# Single substitutions in a nanobody modelled against an alphaproteobacterial response regulator

Target, a response regulator from Alphaproteobacteria: MTDKPSLEGMRVLVVEDEMMVSMLIEDMLADLGCTVVGPASRLDEAIALAKEADLDCAVLDVNLGGQPIFPLADLLRERGAPFAFATGYGDAGLREVDRGSPVLQKPFREGDLARVLGELRAAAA

Starting nanobody (VHH): QVQLQESGGGLVQAGGSLRLSCAASGSIAGVIYMTWYRQAPGKQREWVATMFSSGNTYYASSVEGRFTLSRDNAKNTVYLQMNSLKPEDTAVYYCNLHDDDGYYWGQGTQVTVSS

Structure prediction before any mutation:
């Protein structure tokens, strides 16, 4: 790879129902120079944002308050918007169709998020 | 592995100040976040304030401008300075710490603000 592009200005949809995890991701994204789209704590909010907002990628909680995230993952894939899953203790496994998306194991640090966002930006290019 | 001990609670008149301490049994330099929650009788637990590893601090709107987080890494302690206390601030205050290995909670410290 010839260059590693900056994450500055990257518009990231955040879908997370746990307030502290959402705030942590927003804090990390701010440090990385990214723009937060959302955050959305419910699936219907997230789908509306994914349809209406300009975004470069998304970070999706696998289990959004007991709702599977997969309808949103399908929408984002259909739109060609790359995304990563955030998984926690006790989360259900991912579908076979989702195996190509990066996974962030909670808890994660800013460096882990930066690595995954870089992968998502490269995949979009 | 990390044990948390809150202290500094007590009875104070409205308008007064208290400083809560959350002392950790190990280093806090590598924590992901440290948070204060509170729970009044008959109410749900309420988020109060968080400090992230970035050093950034965030506050619930009900306490913003009155409460201030700080830390002393040498003492492995996080502080919540509570000024201009109101009877509504009466609650048990809990310290929570999240690191790579898990979530840790203190036992809580009672704050009572009399009118």
């Amino acid at each position: 790879m010839t260059d590693k592009p900056s994450l500055e200005g990257m518009r990231v949809l955040v879908v997370e129902d746990e307030m502290m995890v959402s705030m942590l991701i927003e804090d990390m994204l701010a440090d990385l120079g990214c723009t937060v789209v959302g955050p959305a704590s419910r699936l219907d909010e997230a789908i509306a944002l994914a349809k209406e907002a300009d975004l470069d990628c998304a970070v999706l909680d696998v289990n959004l308050g007991g709702q599977p995230i997969f309808p949103l993952a399908d929408l984002l894939r259909e739109r060609g918007a790359p995304f990563a899953f955030a998984t926690g203790y006790g989360d259900a496994g991912l579908r076979e169709v989702d195996r190509g998306s990066p996974v962030l194991q909670k808890p994660f640090r800013e460096g882990d998020l930066a690595r995954v966002l870089g992968e998502l930006r490269a995949a979009a290019a | 592995q990390v044990q948390l001990q809150e202290s500094g609670g007590g009875l104070v008149q409205a308008g007064g100040s208290l400083r809560l301490s959350c002392a950790a049994s190990g280093s806090i330099a590598g924590v992901i976040y440290m948070t204060w929650y509170r729970q009044a009788p008959g109410k749900q637990r309420e988020w109060v304030a968080t400090m992230f590893s970035s050093g950034n601090t965030y506050y619930a709107s009900s306490v913003e401008g009155r409460f201030t987080l700080s830390r002393d890494n040498a003492k492995n302690t996080v502080y919540l300075q509570m000024n201009s206390l109101k009877p509504e601030d009466t609650a048990v205050y809990y310290c929570n710490l999240h690191d790579d290995d898990g979530y840790y909670w203190g036992q809580g410290t009672q704050v009572t603000v009399s009118s």

The site combined a hydrophobic helical patch (target M19, M20, M23 and L24), the acidic D27 beside it, and a loop carrying P107 and R109. In the starting design, nanobody Y33, W47, T50, F52 and Y58 covered the patch, while S54, N56 and Y58 donated hydrogen bonds to target D27. Nanobody I32 spanned target L24 and P107, and H98 also lay against that proline. Target R109 formed a salt bridge with nanobody D100 and a hydrogen bond with the backbone of G30.

All structures and outcomes described here were computed, not measured. Residues are numbered sequentially along each chain, without an antibody numbering scheme. Each variant was made from and compared with the baseline, the best design up to that point.

## Y103->D

Y103->D in CDR3 gave a predicted loss in binding, and the starting design remained the baseline. Neither the tyrosine nor the aspartate made a lasting contact with the target, so the contacts did not explain the result.

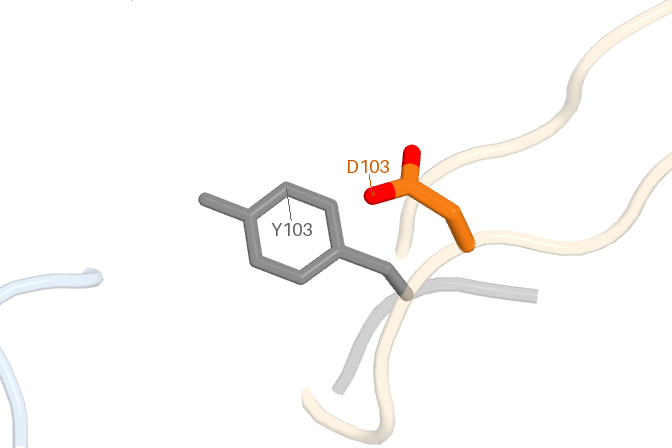
Nanobody Y103->D, with the old side chain gray and the new one orange; target residues, blue in close-ups, are too distant to appear here. Here and below, any dashes link polar atoms that lie close in one sampled model; the discussion ignores those that don't recur across predictions.

## M34->T

A large predicted loss followed M34->T in CDR1. The methionine had no persistent target contact, yet the variant could not be placed on the target with confidence. This position usually points into the nanobody core, so a shorter, polar side chain may have removed support for neighbouring I32 and Y33.

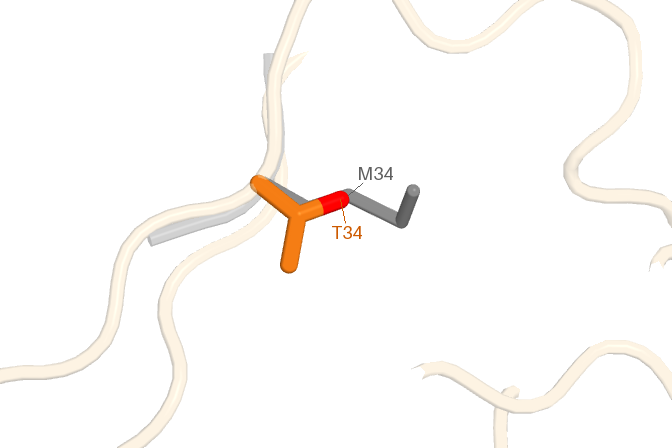
M34->T overlaid on the earlier design's pose, with no target residue near enough to draw.

## H98->Y

H98->Y in CDR3 produced a predicted gain and was carried forward in the new baseline. Both side chains rested against target P107. Aromatic rings stack well on proline, and the larger tyrosine ring may have covered it more fully.

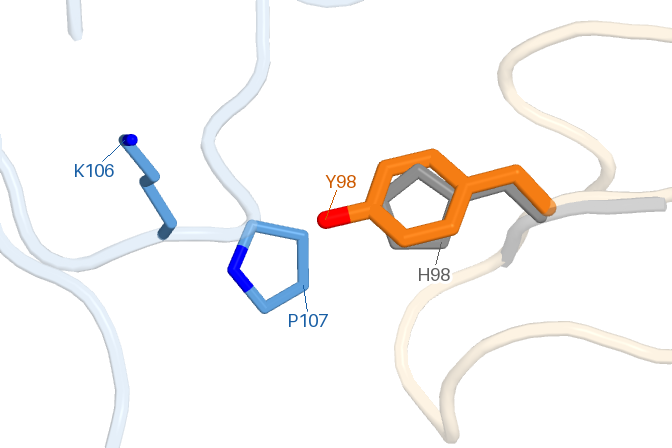
H98->Y beside target K106 and P107.

## T35->I

The T35->I variant showed a large predicted loss. This CDR1 threonine only grazed target M20, and with isoleucine no reliable binding pose emerged. Although a hydrophobic group might seem to suit a nearby methionine, the position may have had little spare room or needed the hydroxyl.

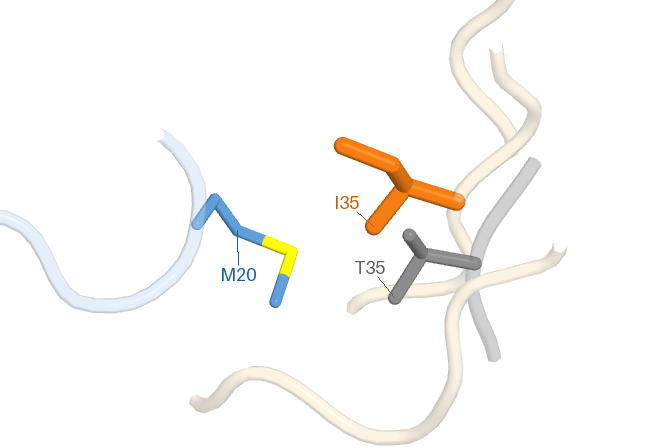
T35->I near target M20.

## Y98->L

Y98->L left predicted binding essentially unchanged, and the baseline kept its tyrosine. The ring had lain against target P107, whereas leucine made no consistent contact. The proline contact therefore appeared dispensable, and the earlier gain may have owed as much to removing the more polar histidine as to better stacking.

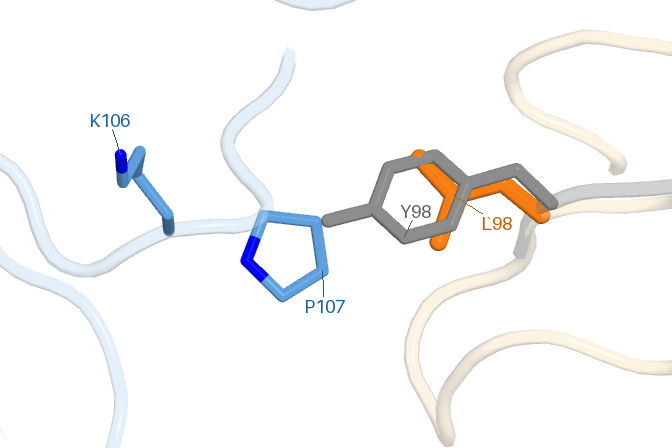
Y98->L with target K106 and P107.

## Y58->F

In CDR2, Y58->F caused a large predicted loss. The tyrosine had set its ring against target M23 and hydrogen-bonded to target D27, and the variant's placement became uncertain. Phenylalanine lacks only the hydroxyl, which pointed to that hydrogen bond as important even with nanobody S54 and N56 available to the same carboxylate.

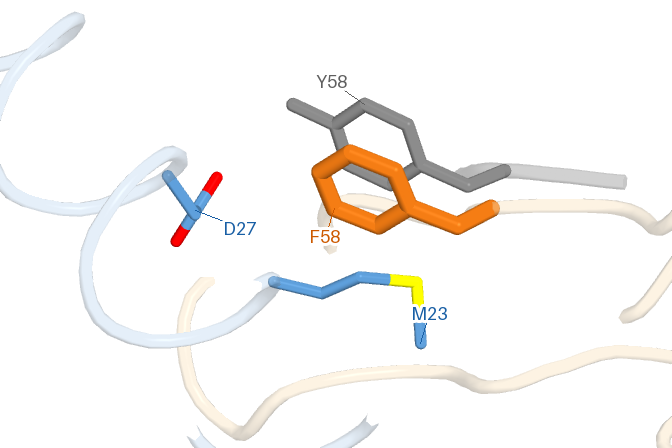
Y58->F facing target M23 and D27.

## Y58->A

Y58->A also resulted in a large predicted loss, with no dependable model of the complex. Alanine removed both the hydroxyl directed at target D27 and the ring that covered target M23. Because losing the hydroxyl alone was already so costly, the ring's own contribution could not be separated.

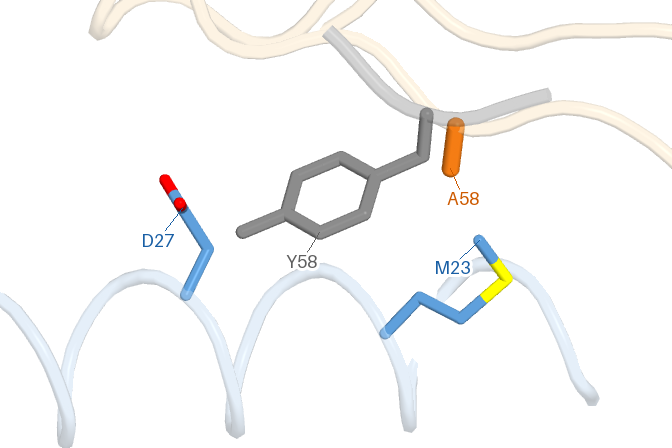
Y58->A with target M23 and D27.

## F52->S

Predicted binding fell sharply with F52->S in CDR2. The phenylalanine sat at the centre of the helical site, touching target M20, M23, L24 and D27. The variant had no well-defined pose, probably because a small polar side chain could not cover this largely nonpolar surface.

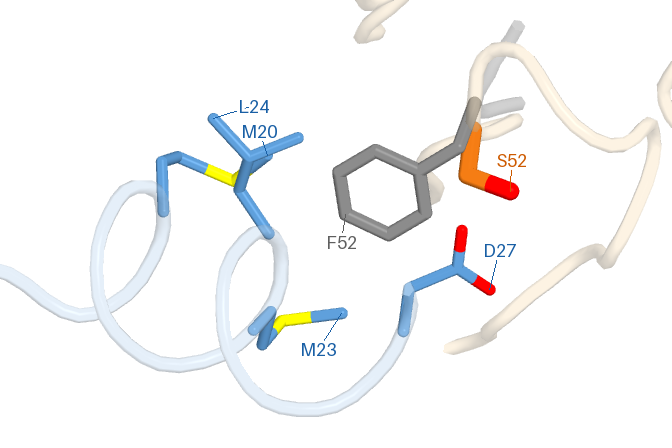
F52->S overlaid on the earlier design's pose, among target M20, M23, L24 and D27.

## F52->Y

F52->Y likewise brought a large predicted loss and left the binding mode unresolved. Tyrosine retained the ring that had fitted among target M20, M23, L24 and D27, but its hydroxyl may have been crowded or buried without a partner. Together, the two substitutions suggested a need for a large, nonpolar side chain with a close fit.

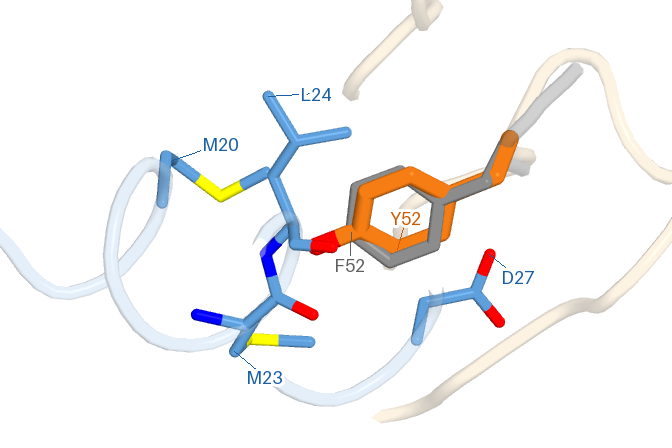
F52->Y overlaid on the earlier design's pose, with target M20, M23, L24 and D27.

## G30->A

G30->A in CDR1 was neutral in the prediction and was not adopted. Glycine and alanine both hydrogen-bonded to target R109 through the backbone. Such a bond needs no particular side chain, and the loop apparently had room for a methyl group.

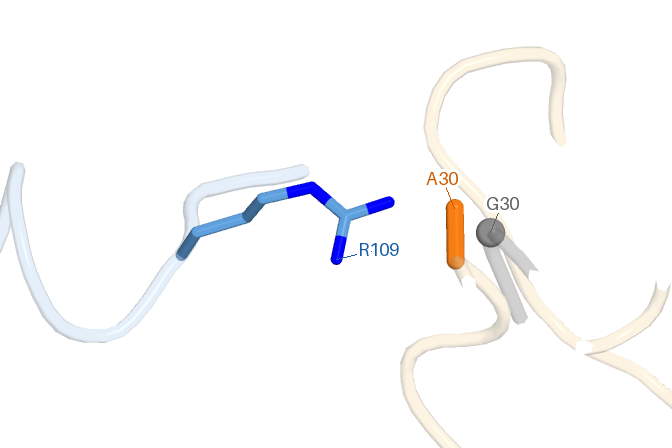
G30->A next to target R109.

## T35->L

With T35->L, the predicted loss was large. Threonine's marginal contact with target M20 gave way to a complex that could not be modelled confidently. Leucine and isoleucine branch differently but fared alike, suggesting that added bulk or the missing hydroxyl mattered more than shape.

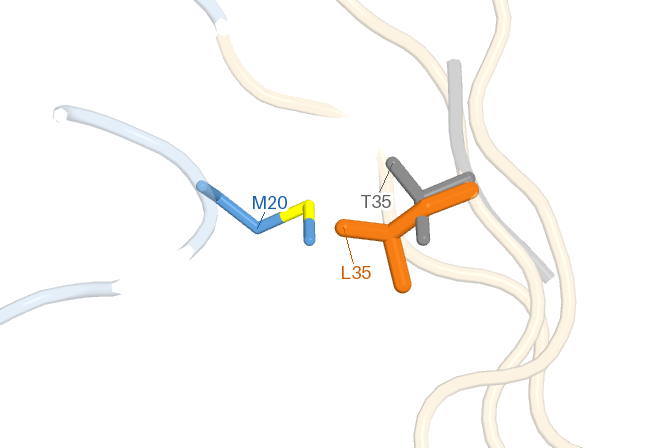
T35->L near target M20.

## Y33->I

Y33->I in CDR1 led to a large predicted loss. The tyrosine had leaned on target M20, while the isoleucine variant found no convincing pose. Methionine associates favourably with aromatic faces, and a shorter, branched side chain probably could not supply the same reach or flat surface.

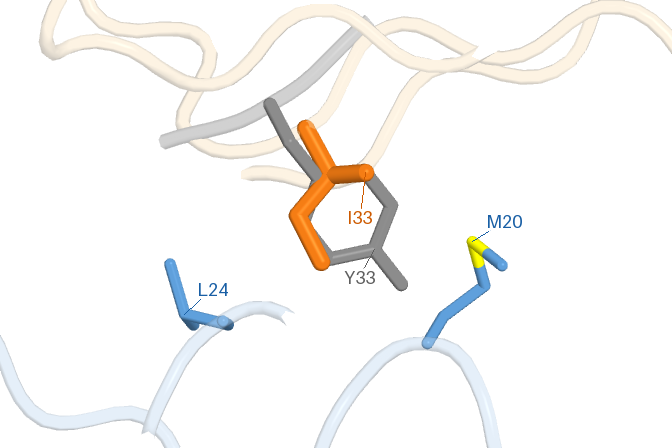
Y33->I with target M20 and L24.

## D100->E

Lengthening the CDR3 acid by D100->E gave a predicted loss. Both residues formed a salt bridge with target R109, so the contacts alone did not account for the difference. The extra methylene may have worsened the geometry or added flexibility that had to be given up on binding.

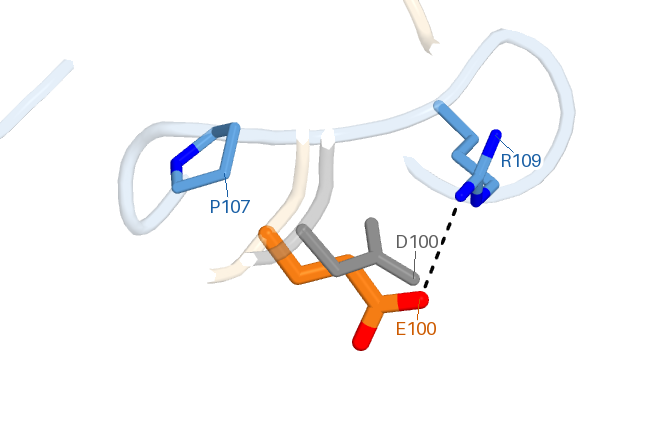
D100->E beside target P107 and R109.

## T50->I

T50->I in CDR2 incurred a large predicted loss. The threonine had nestled against target M20, and the variant could not be positioned reliably. As at position 35, greater hydrophobicity near this methionine did not help, perhaps because the larger side chain crowded the interface or the hydroxyl had a structural role.

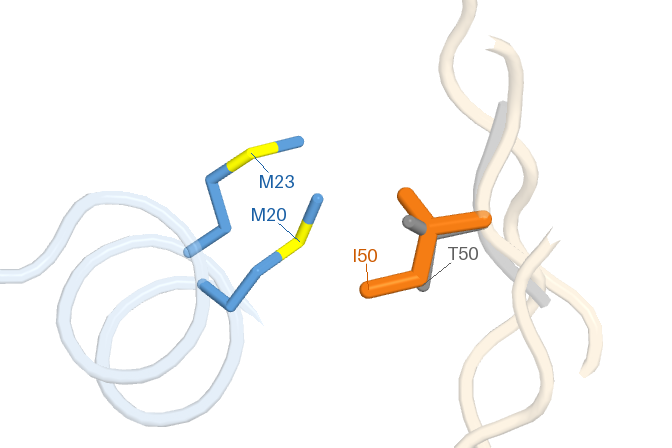
T50->I with target M20 and M23.

## I32->T

The outcome of I32->T in CDR1 was a large predicted loss. In the baseline, isoleucine touched target L24, P107 and R109, linking the helix and loop portions of the site. No trustworthy pose remained with threonine, which is similarly branched but was presumably too small and polar to fill that space.

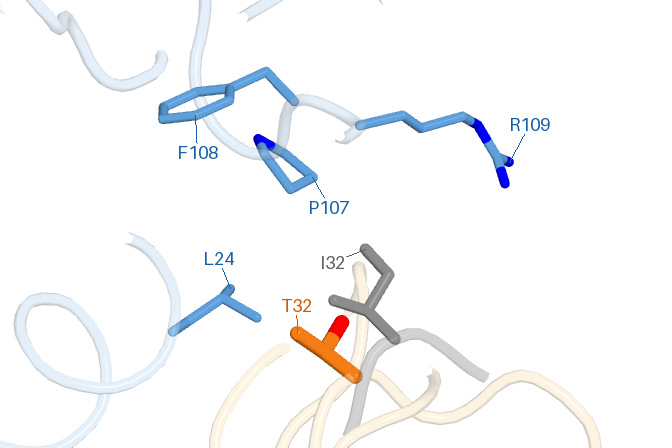
I32->T among target L24, P107, F108 and R109.

## Y103->D with Y98 present

Made on the baseline containing Y98, Y103->D yielded a predicted gain and was carried forward. Again, neither residue at position 103 held a contact with the target, leaving the mechanism unexplained. The same substitution had been a predicted loss alongside H98, so its effect appeared to depend on the rest of CDR3, possibly through the loop's conformation.

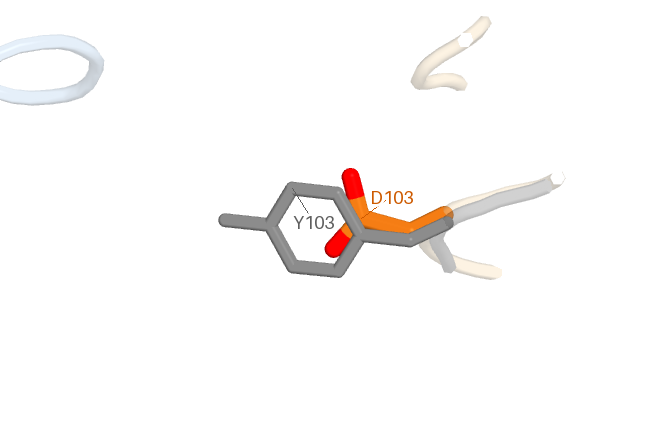
Y103->D in the Y98 design, with no target residue close enough to show.

## Y33->W

Y33->W delivered a predicted gain and joined Y98 and D103 in the baseline. Tyrosine had contacted only target M20, whereas tryptophan reached M20, V21 and L24. The broader indole probably preserved the aromatic pairing with methionine while burying more of the helix, a reading consistent with the loss seen for isoleucine.

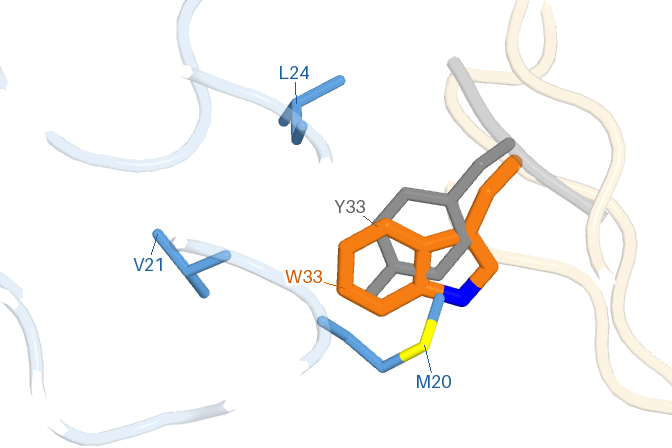
Y33->W against target M20, V21 and L24.

## D100->R

Reversing the charge with D100->R produced a predicted loss. The salt bridge to target R109 was replaced by two positive groups close together, and nanobody I32 also lost its contact with that arginine. Repulsion may have displaced R109 and so disturbed both interactions.

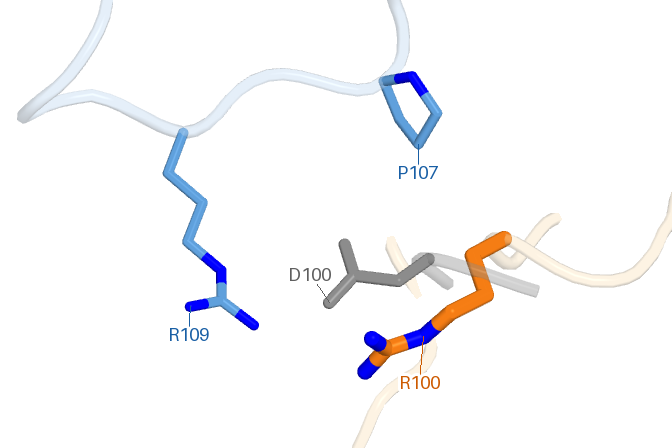
D100->R beside target P107 and R109.

## Y98->F

Y98->F made no appreciable difference to predicted binding, and tyrosine was retained. Both rings lay against target P107. The hydroxyl thus seemed unnecessary here, in contrast to that of nanobody Y58, which had a hydrogen-bonding partner on the target.

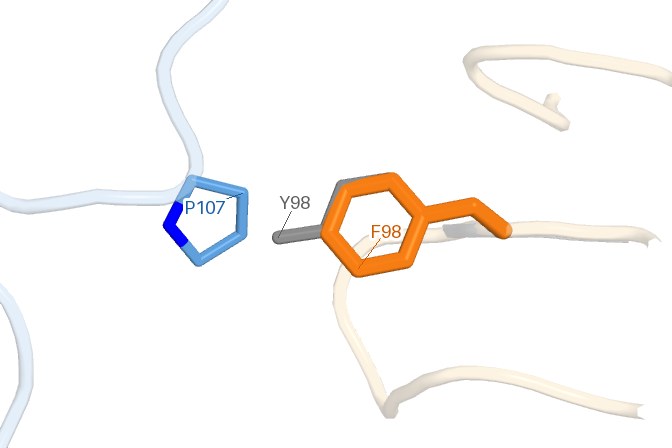
Y98->F with target P107.

## The final design and what the target favours

The best design overall had this sequence: QVQLQESGGGLVQAGGSLRLSCAASGSIAGVIWMTWYRQAPGKQREWVATMFSSGNTYYASSVEGRFTLSRDNAKNTVYLQMNSLKPEDTAVYYCNLYDDDGDYWGQGTQVTVSS

It carried H98->Y, Y103->D and Y33->W, which together gave a large predicted gain over the start and a confidently modelled interface.

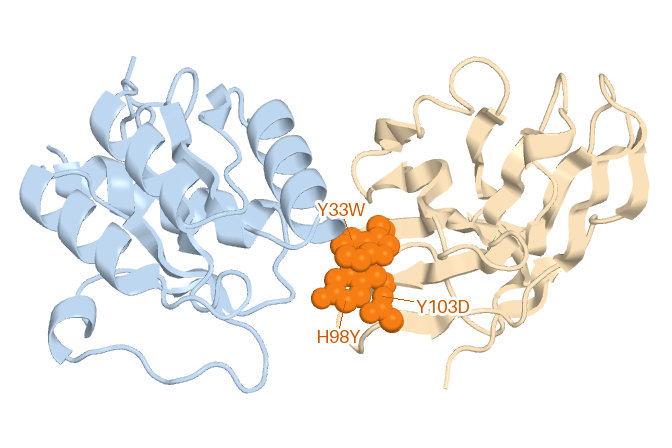
The final complex, with the target pale blue, the nanobody pale orange and the side chains that differ from the start as orange spheres.

On the target's hydrophobic helix, the predictions favoured closely fitted nonpolar and aromatic side chains. Nanobody W33 covered target M20, V21 and L24, F52 occupied the centre, and I32 bridged to the P107 loop. Framework W47 covered target M19 and M23 but was never varied.

The target's charged residues were best met by specific partners. D27 took hydrogen bonds from nanobody Y58 and the untested S54 and N56, while R109 paired with the short acid D100 and the backbone at position 30, where glycine or alanine served. Position 98 accepted tyrosine, phenylalanine or leucine about equally, and aspartate at 103 was favoured only once Y98 was present.

The predictions argued against shrinking nanobody positions 32, 33 or 52, adding a hydroxyl at 52, or removing the one at 58. They also disfavoured bulkier aliphatic residues in place of T35 or T50, threonine in place of M34, and a longer acid or a positive charge at 100.